Shaping an antibody to fit Pichia dynein light chain

This site on dynein light chain from Pichia poses a mixed chemical problem. Its strands and loops offer backbone groups that need hydrogen-bond partners, while hydrophobic side chains lie among small polar ones and a helix borders the site. A binder has to cover the oily surface without leaving polar groups buried and unpaired.

The target sequence: MSSENINVKSTDLDDETKTHIVDILSSLYNEHKTQPSQLATAIKTKLDEELGSPWHVIVGKSFCSSISHEPKGFIYLYIENYAILCFKTA

The starting antibody Fv: VH: QVQLVQSGAEVKKPGASVKVSCRASGYTSDKYILSWVRQAPGQGLEWMGWIIPLFSLKDYSQKLQGRVTMTTDTSTNTVYMELRTLQSDDTAVYYCARTEITPTMTLSEISFQVWGQGTTVTVSS VL: DVVMTQSPLSLPVTLGQPASISCRSSQSVVDGDGNTYLNWFQQGPGQSPRRLIYKASNRASGVPDRFSGSGSGTDFTLKISRVEAEDVGVYYCMQTIEMPFTFGGGTKVEIK

Modelled complex:
């Protein structure tokens, strides 16, 4: 099992959903970490299936910045040097 | 069609600050990335940073870290870029540029689909 | 930082003739998915830049088919098959494989 640093930067999800999504993202990251477009697609597919559609997923290397949260079904986190933003739309 | 309309030209003294606005007109989604790019007189283009207005999520060029702040007013579809502690080499035309967010995206897909008209900022004593 | 080098710096052309602009990156701009993150922009005199090409070879909407992009890895070319008067201006390449995003120094196209 690879050791990765996971840092949830901001979310409005409840703790149970947050934990579930973090587990999903960690697993998919380990599978796709050299292929960011495939990672984004895999995350969206899994979130749409398990938490209802539609989700948007943005993946990028290391973007460190200040963040102001917004309500409504999102999570923003780092796994190692990858930043991942997932948010649900209406 | 989306158009980006920027605030007017500014003349500033060294040490001052400038705040440039970029407002989207025409209907578009609220799912976009707005980037800022500047161009010194007779020079090429320099990327300054980006913001996702929906979340006020942003990142800045390391060169400008500490001097630049980007903020949003979502009620007016306006993004602001403030550059502080101005020096003469900050004299440039400042552009905003927009990239639409797709359902799955990487940050490498930022491609500046639409540009504002530019805002001239002159820093002189 | 990824350094983008364009050549030539100035390109005088005759109307109706082809033009070719080179862009070289200091490192690969291809990611693990095989996507090539090289963009081309045109800036007419006194105007804002506009996007011409994204992902090395895809023409943006509304860009005439006389513009084409090619290349891979670190070496890229923008071609204009038949230069028209409206094609004057400065052309920039830009990489987005990693931050900071960086532009080439520009190639000025002029009608001689």

Residues are numbered sequentially along each chain, and those marked heavy or light belong to the antibody. Every structure and every effect on binding described here is computed rather than measured.

At the start, the third heavy loop pairs with a target strand, with heavy Pro103, Met105 and Leu107 forming backbone hydrogen bonds along target Val57 and Val59. Heavy Phe55 rests against target Phe74, Leu85 and Phe87, while light Asp33 and Asn35 hydrogen-bond to target Ser37.

1. Serine in place of heavy Leu57, with glutamate in place of heavy Gln113, is predicted to favor binding. The leucine lies against target Ile67 and Tyr76, whereas the serine only grazes target Cys64, Ser65 and Ser66. Heavy position 113 has no lasting contact in either form. Elsewhere, heavy Thr106 reaches target Val59, light Gly32 gains a backbone hydrogen bond with target Thr34, and heavy Phe55 leaves target Phe74. The antibody may be settling differently, though neither substitution can be credited alone. Both pass into the running best.

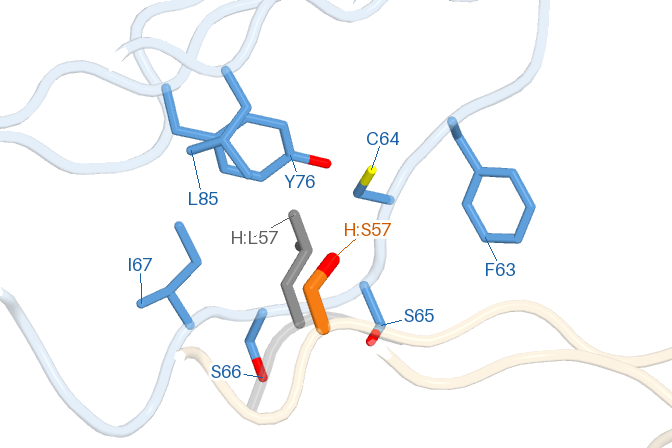
Serine in place of heavy Leu57 near target Cys64, Ser65, Ser66, Ile67 and Tyr76, with the old side chain gray, the new one orange and the target blue. These views use one predicted model apiece and draw its polar contacts as dashes; some don't hold up in repeat predictions, and the text doesn't count them.

2. With glycine in place of heavy Ser56 and valine in place of heavy Thr106, the modelled interface binds better. Heavy position 56 skims target Ser66 and Ser68 before and after. The valine keeps threonine's contact with target Pro36 and Ser37 but gives up Val59. Trading a hydroxyl for a methyl may suit the nonpolar proline ring, or glycine may ease a turn in its loop. This mutant becomes the running best.

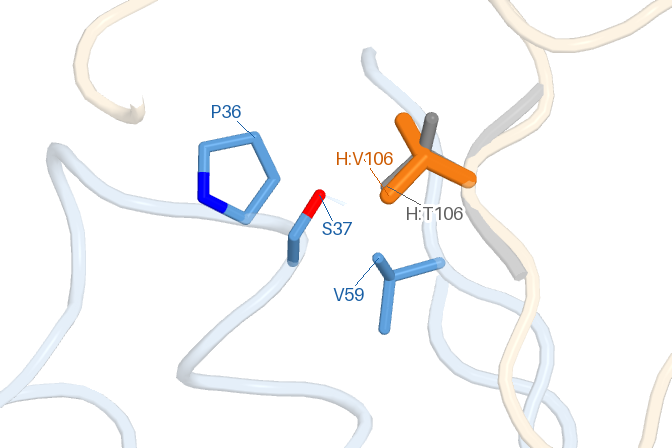
Valine in place of heavy Thr106, with target Pro36, Ser37 and Val59.

3. For phenylalanine in place of heavy Lys31 and histidine in place of light Gly32, predicted binding is far lower. In the running best, the lysine lies along target His56, Phe87 and Thr89, and the glycine bonds to the backbone of target Thr34. The mutant cannot be placed reliably, so crowding by either new ring is only a guess. Neither substitution is kept.

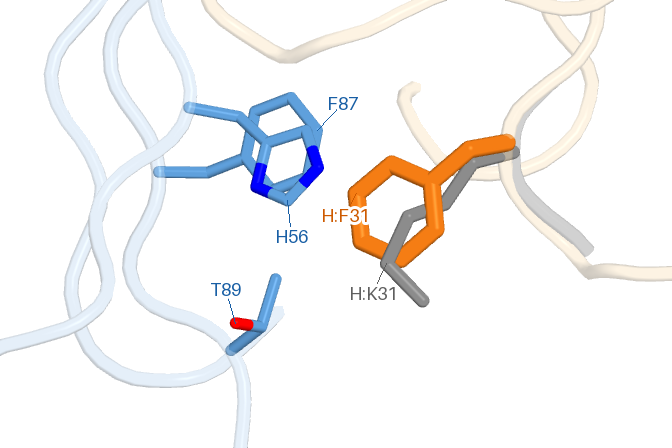
Phenylalanine in place of heavy Lys31, overlaid on the earlier pose beside target His56, Phe87 and Thr89.

4. The mutant with histidine in place of heavy Phe55 and leucine in place of heavy Ile101 is expected to bind much less strongly than the running best. Heavy Phe55 nestles among target Ile67, Pro71, Leu85 and Phe87, with backbone bonds to target Ser68 and His69, while heavy Ile101 meets target Ile58. Polar histidine may suit that hydrophobic patch poorly, but no dependable structure emerges and the leucine could share the blame. Both are dropped.

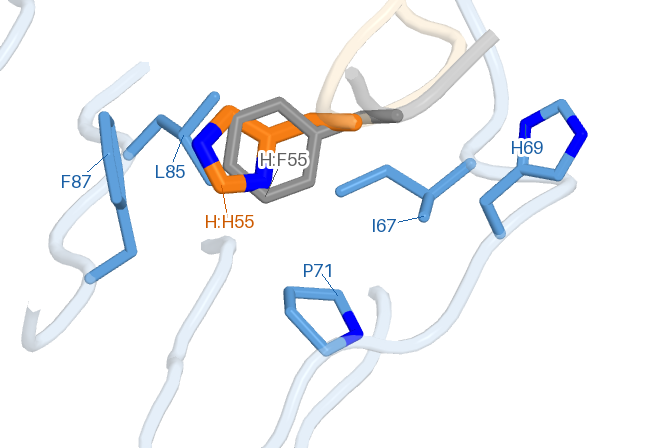
Histidine in place of heavy Phe55, overlaid on the earlier pose among target Ile67, Pro71, Leu85 and Phe87.

5. With isoleucine in place of heavy Phe55, computed binding is essentially unaffected. Isoleucine preserves the backbone bonds and still touches target Pro71, Leu85 and Phe87, though not Ile67. Heavy Pro103 also loses contact with target His56. The patch seems to accept an aliphatic side chain about as readily as an aromatic one. The running best retains phenylalanine.

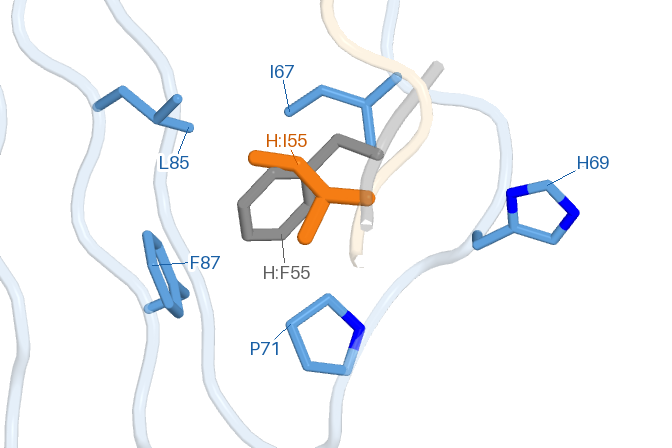
Isoleucine in place of heavy Phe55, with target Ile67, Pro71, Leu85 and Phe87.

6. With isoleucine in place of light Gly32 and asparagine in place of light Tyr37, modelled binding moves sharply downward. The glycine pairs with the backbone of target Thr34, while the tyrosine only brushes target Ser37. A branched side chain may disturb that pairing, but without a trustworthy pose the cause stays open. The running best stands.

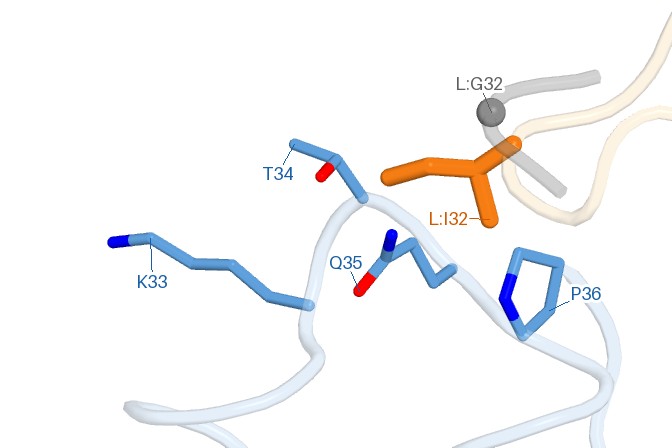
Isoleucine in place of light Gly32, overlaid on the earlier pose near target Thr34, Gln35 and Pro36.

7. Taken together, asparagine in place of heavy Thr102 and tyrosine in place of heavy Pro103 are predicted to disfavor binding. The threonine scarcely reaches target His56, whereas the asparagine makes a backbone hydrogen bond to it. The tyrosine keeps proline's contacts with target Lys44, His56 and Val57 and adds Pro54. These richer contacts do not explain the decline, which may reflect the loss of proline's rigidity. Neither substitution goes forward.

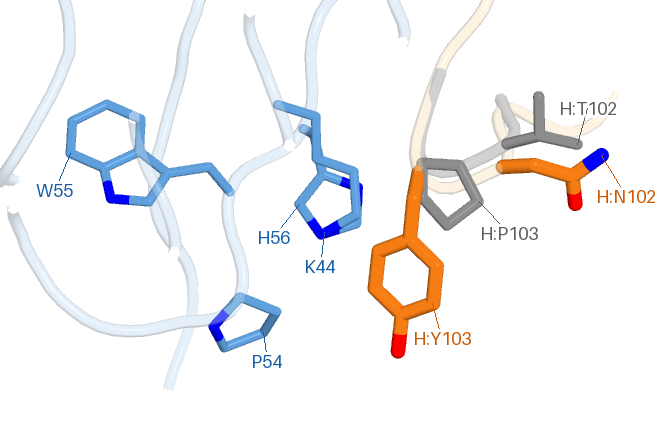
Tyrosine in place of heavy Pro103 and asparagine in place of heavy Thr102, with target Lys44, Pro54 and His56.

8. With serine in place of heavy Asp59, the modelled interface binds about the same. Aspartate makes only glancing contact with target Ser62, Phe63 and Cys64, and serine does likewise with Ser62 and Phe63. The charge probably matters little at such a loose contact. Aspartate stays.

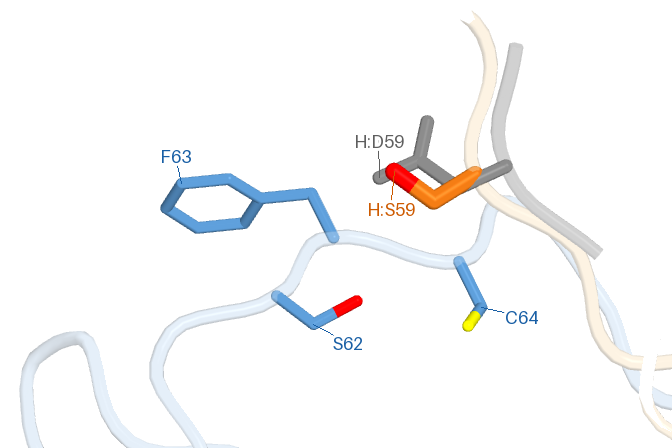
Serine in place of heavy Asp59, with target Ser62, Phe63 and Cys64.

9. For serine in place of heavy Pro103, predicted binding is lower. Serine holds the backbone bond to target Val57 and the contact with Lys44, but loses His56. That loss is unlikely to be the whole story, since mutant 5 tolerates it and mutant 7 declines without it. A reading that fits both serine and tyrosine is that proline's ring holds the loop in shape for pairing. Proline is retained.

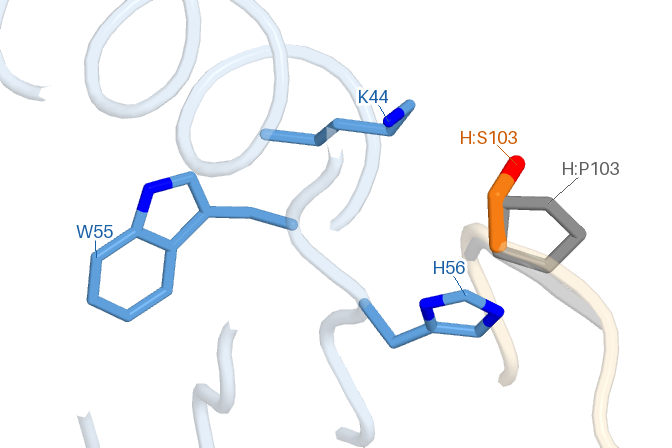
Serine in place of heavy Pro103, with target Lys44, Trp55 and His56.

10. The mutant with tyrosine in place of heavy Lys58 and serine in place of light Gly32 is expected to bind far less strongly than the running best. The lysine lies loosely beside target Cys64, Ser65 and Ser66, and the glycine bonds to target Thr34. The mutant's placement is too uncertain to show new contacts, and either substitution could be responsible. Both are set aside.

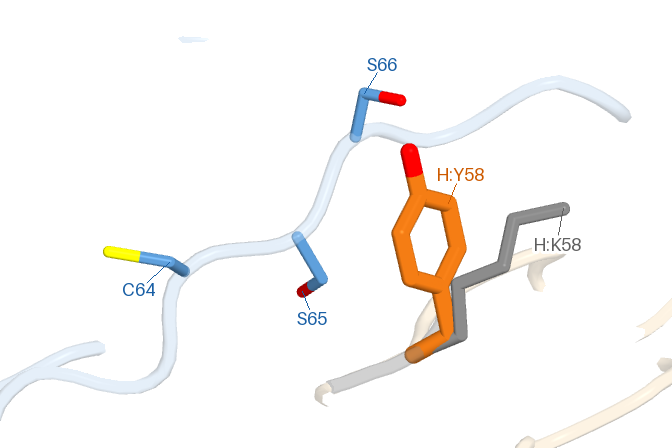
Tyrosine in place of heavy Lys58, overlaid on the earlier pose beside target Cys64, Ser65 and Ser66.

11. With arginine in place of light Gly32, computed binding suffers badly. Arginine leans on target Thr34, but the backbone hydrogen bond is gone. Its neighbors slip too: light Asp31 leaves target Pro36, and light Asp33 loses its bond to the backbone of target Gln38. Glycine fits tight spaces and adopts backbone angles that other residues resist, and this loop may need either ability. The running best is unchanged.

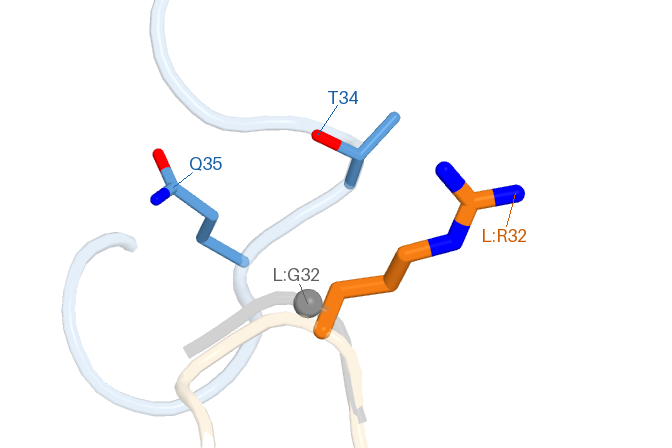
Arginine in place of light Gly32, with target Thr34 and Gln35.

12. With aspartate in place of light Gly32, modelled binding moves downward. Simple contact again replaces the backbone bond to target Thr34, and light Asp31 and Asp33 suffer the same losses as with arginine. Opposite charges disrupt the loop alike, which suggests that the trouble lies in having a side chain at all, though the smaller one costs less. Glycine stays.

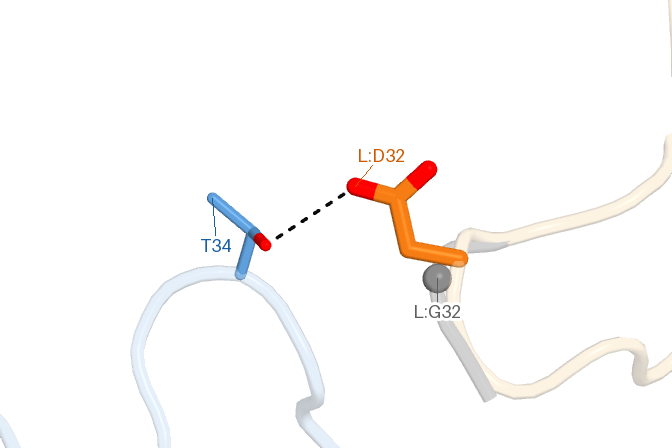
Aspartate in place of light Gly32, with target Thr34.

13. Taken on its own, tyrosine in place of heavy Met105 is predicted to disfavor binding strongly. Methionine sits in the middle of the paired strand, its backbone bonded to target Val57 and Val59. No reliable arrangement is found for the mutant, perhaps because a broad, rigid ring cannot fit where a flexible chain does. Methionine is kept.

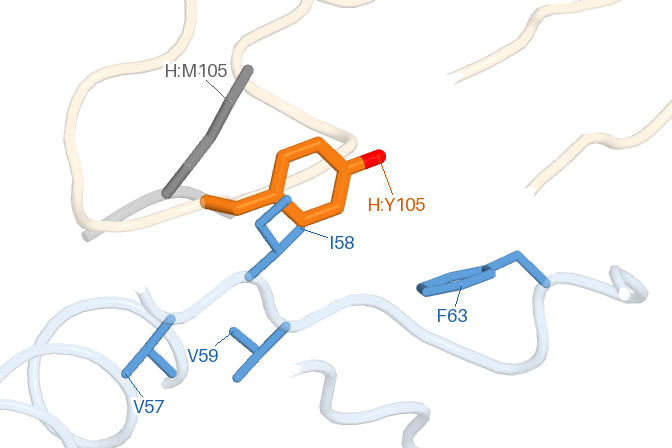
Tyrosine in place of heavy Met105, overlaid on the earlier pose near target Val57, Ile58, Val59 and Phe63.

14. With isoleucine in place of heavy Leu107, the modelled interface binds better. The backbone bond to target Val59 and the contacts with Gly60 and Phe63 persist, while contact with target Ile58 disappears. The contacts alone do not account for the gain, but isoleucine branches next to the backbone and favors extended conformations, so it may steady the pairing. This mutant becomes the running best.

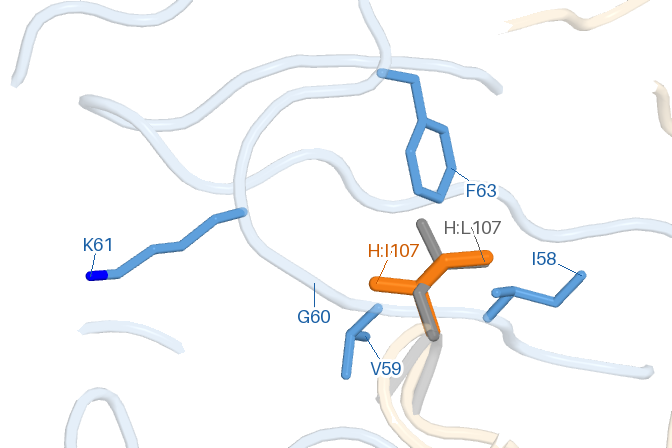
Isoleucine in place of heavy Leu107, with target Ile58, Val59, Gly60 and Phe63.

15. For leucine in place of heavy Lys31 and isoleucine in place of heavy Met105, predicted binding is far lower. Leucine still touches target His56 but no longer reaches Phe87 or Thr89. Isoleucine keeps the strand's backbone bonds and meets target Ile58, which gains heavy Ile107 as a partner and loses heavy Ile101. Heavy Leu54 leaves target Phe87, and heavy Phe55 loses its backbone bond with target Ser68. New links from heavy Lys58 to target Ser66 and from light Glu98 to target Lys61 apparently fail to compensate. The two substitutions cannot be judged separately, and neither is kept.

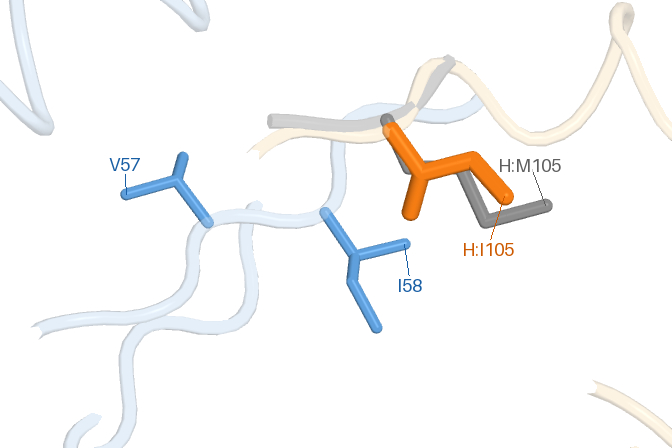
Isoleucine in place of heavy Met105, with target Val57 and Ile58.

The overall best is mutant 14, which carries heavy Gly56, Ser57, Val106, Ile107 and Glu113. Its interface is confidently modelled, and it is predicted to bind far better than the starting design.

Its sequence: VH: QVQLVQSGAEVKKPGASVKVSCRASGYTSDKYILSWVRQAPGQGLEWMGWIIPLFGSKDYSQKLQGRVTMTTDTSTNTVYMELRTLQSDDTAVYYCARTEITPTMVISEISFEVWGQGTTVTVSS VL: DVVMTQSPLSLPVTLGQPASISCRSSQSVVDGDGNTYLNWFQQGPGQSPRRLIYKASNRASGVPDRFSGSGSGTDFTLKISRVEAEDVGVYYCMQTIEMPFTFGGGTKVEIK

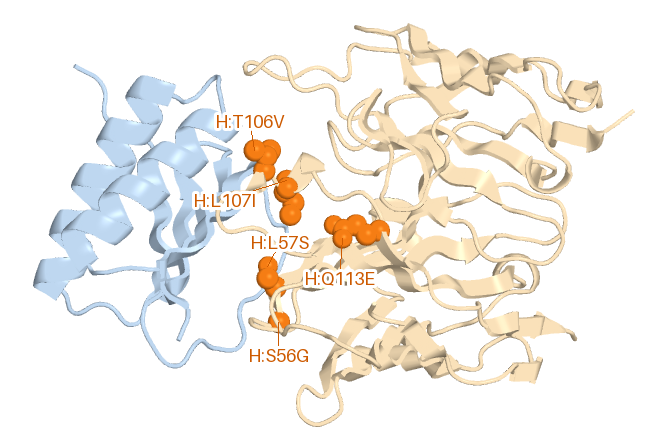
The whole final complex, with the target pale blue, the antibody pale orange and the side chains that differ from the start as orange spheres.

Against this target, the predictions favor a third heavy loop that pairs backbone to backbone with target Val57 and Val59. That loop does best with rigid proline at heavy 103, flexible methionine at 105 and branched, nonpolar isoleucine at 107. Valine at heavy 106, against target Pro36, and small residues at heavy 56 and 57 also belong to the favored design, though each arrives with another substitution. Heavy 55 suits a hydrophobic side chain, phenylalanine or isoleucine, against target Leu85 and Phe87, and the long heavy Lys31 spans target His56, Phe87 and Thr89. On the antibody's light chain, the predictions favor glycine at 32 for its backbone bond with target Thr34, while light Asp33 and Asn35 hold target Ser37. They argue against adding a side chain at light 32, replacing the proline at heavy 103 or putting a bulky ring at heavy 105.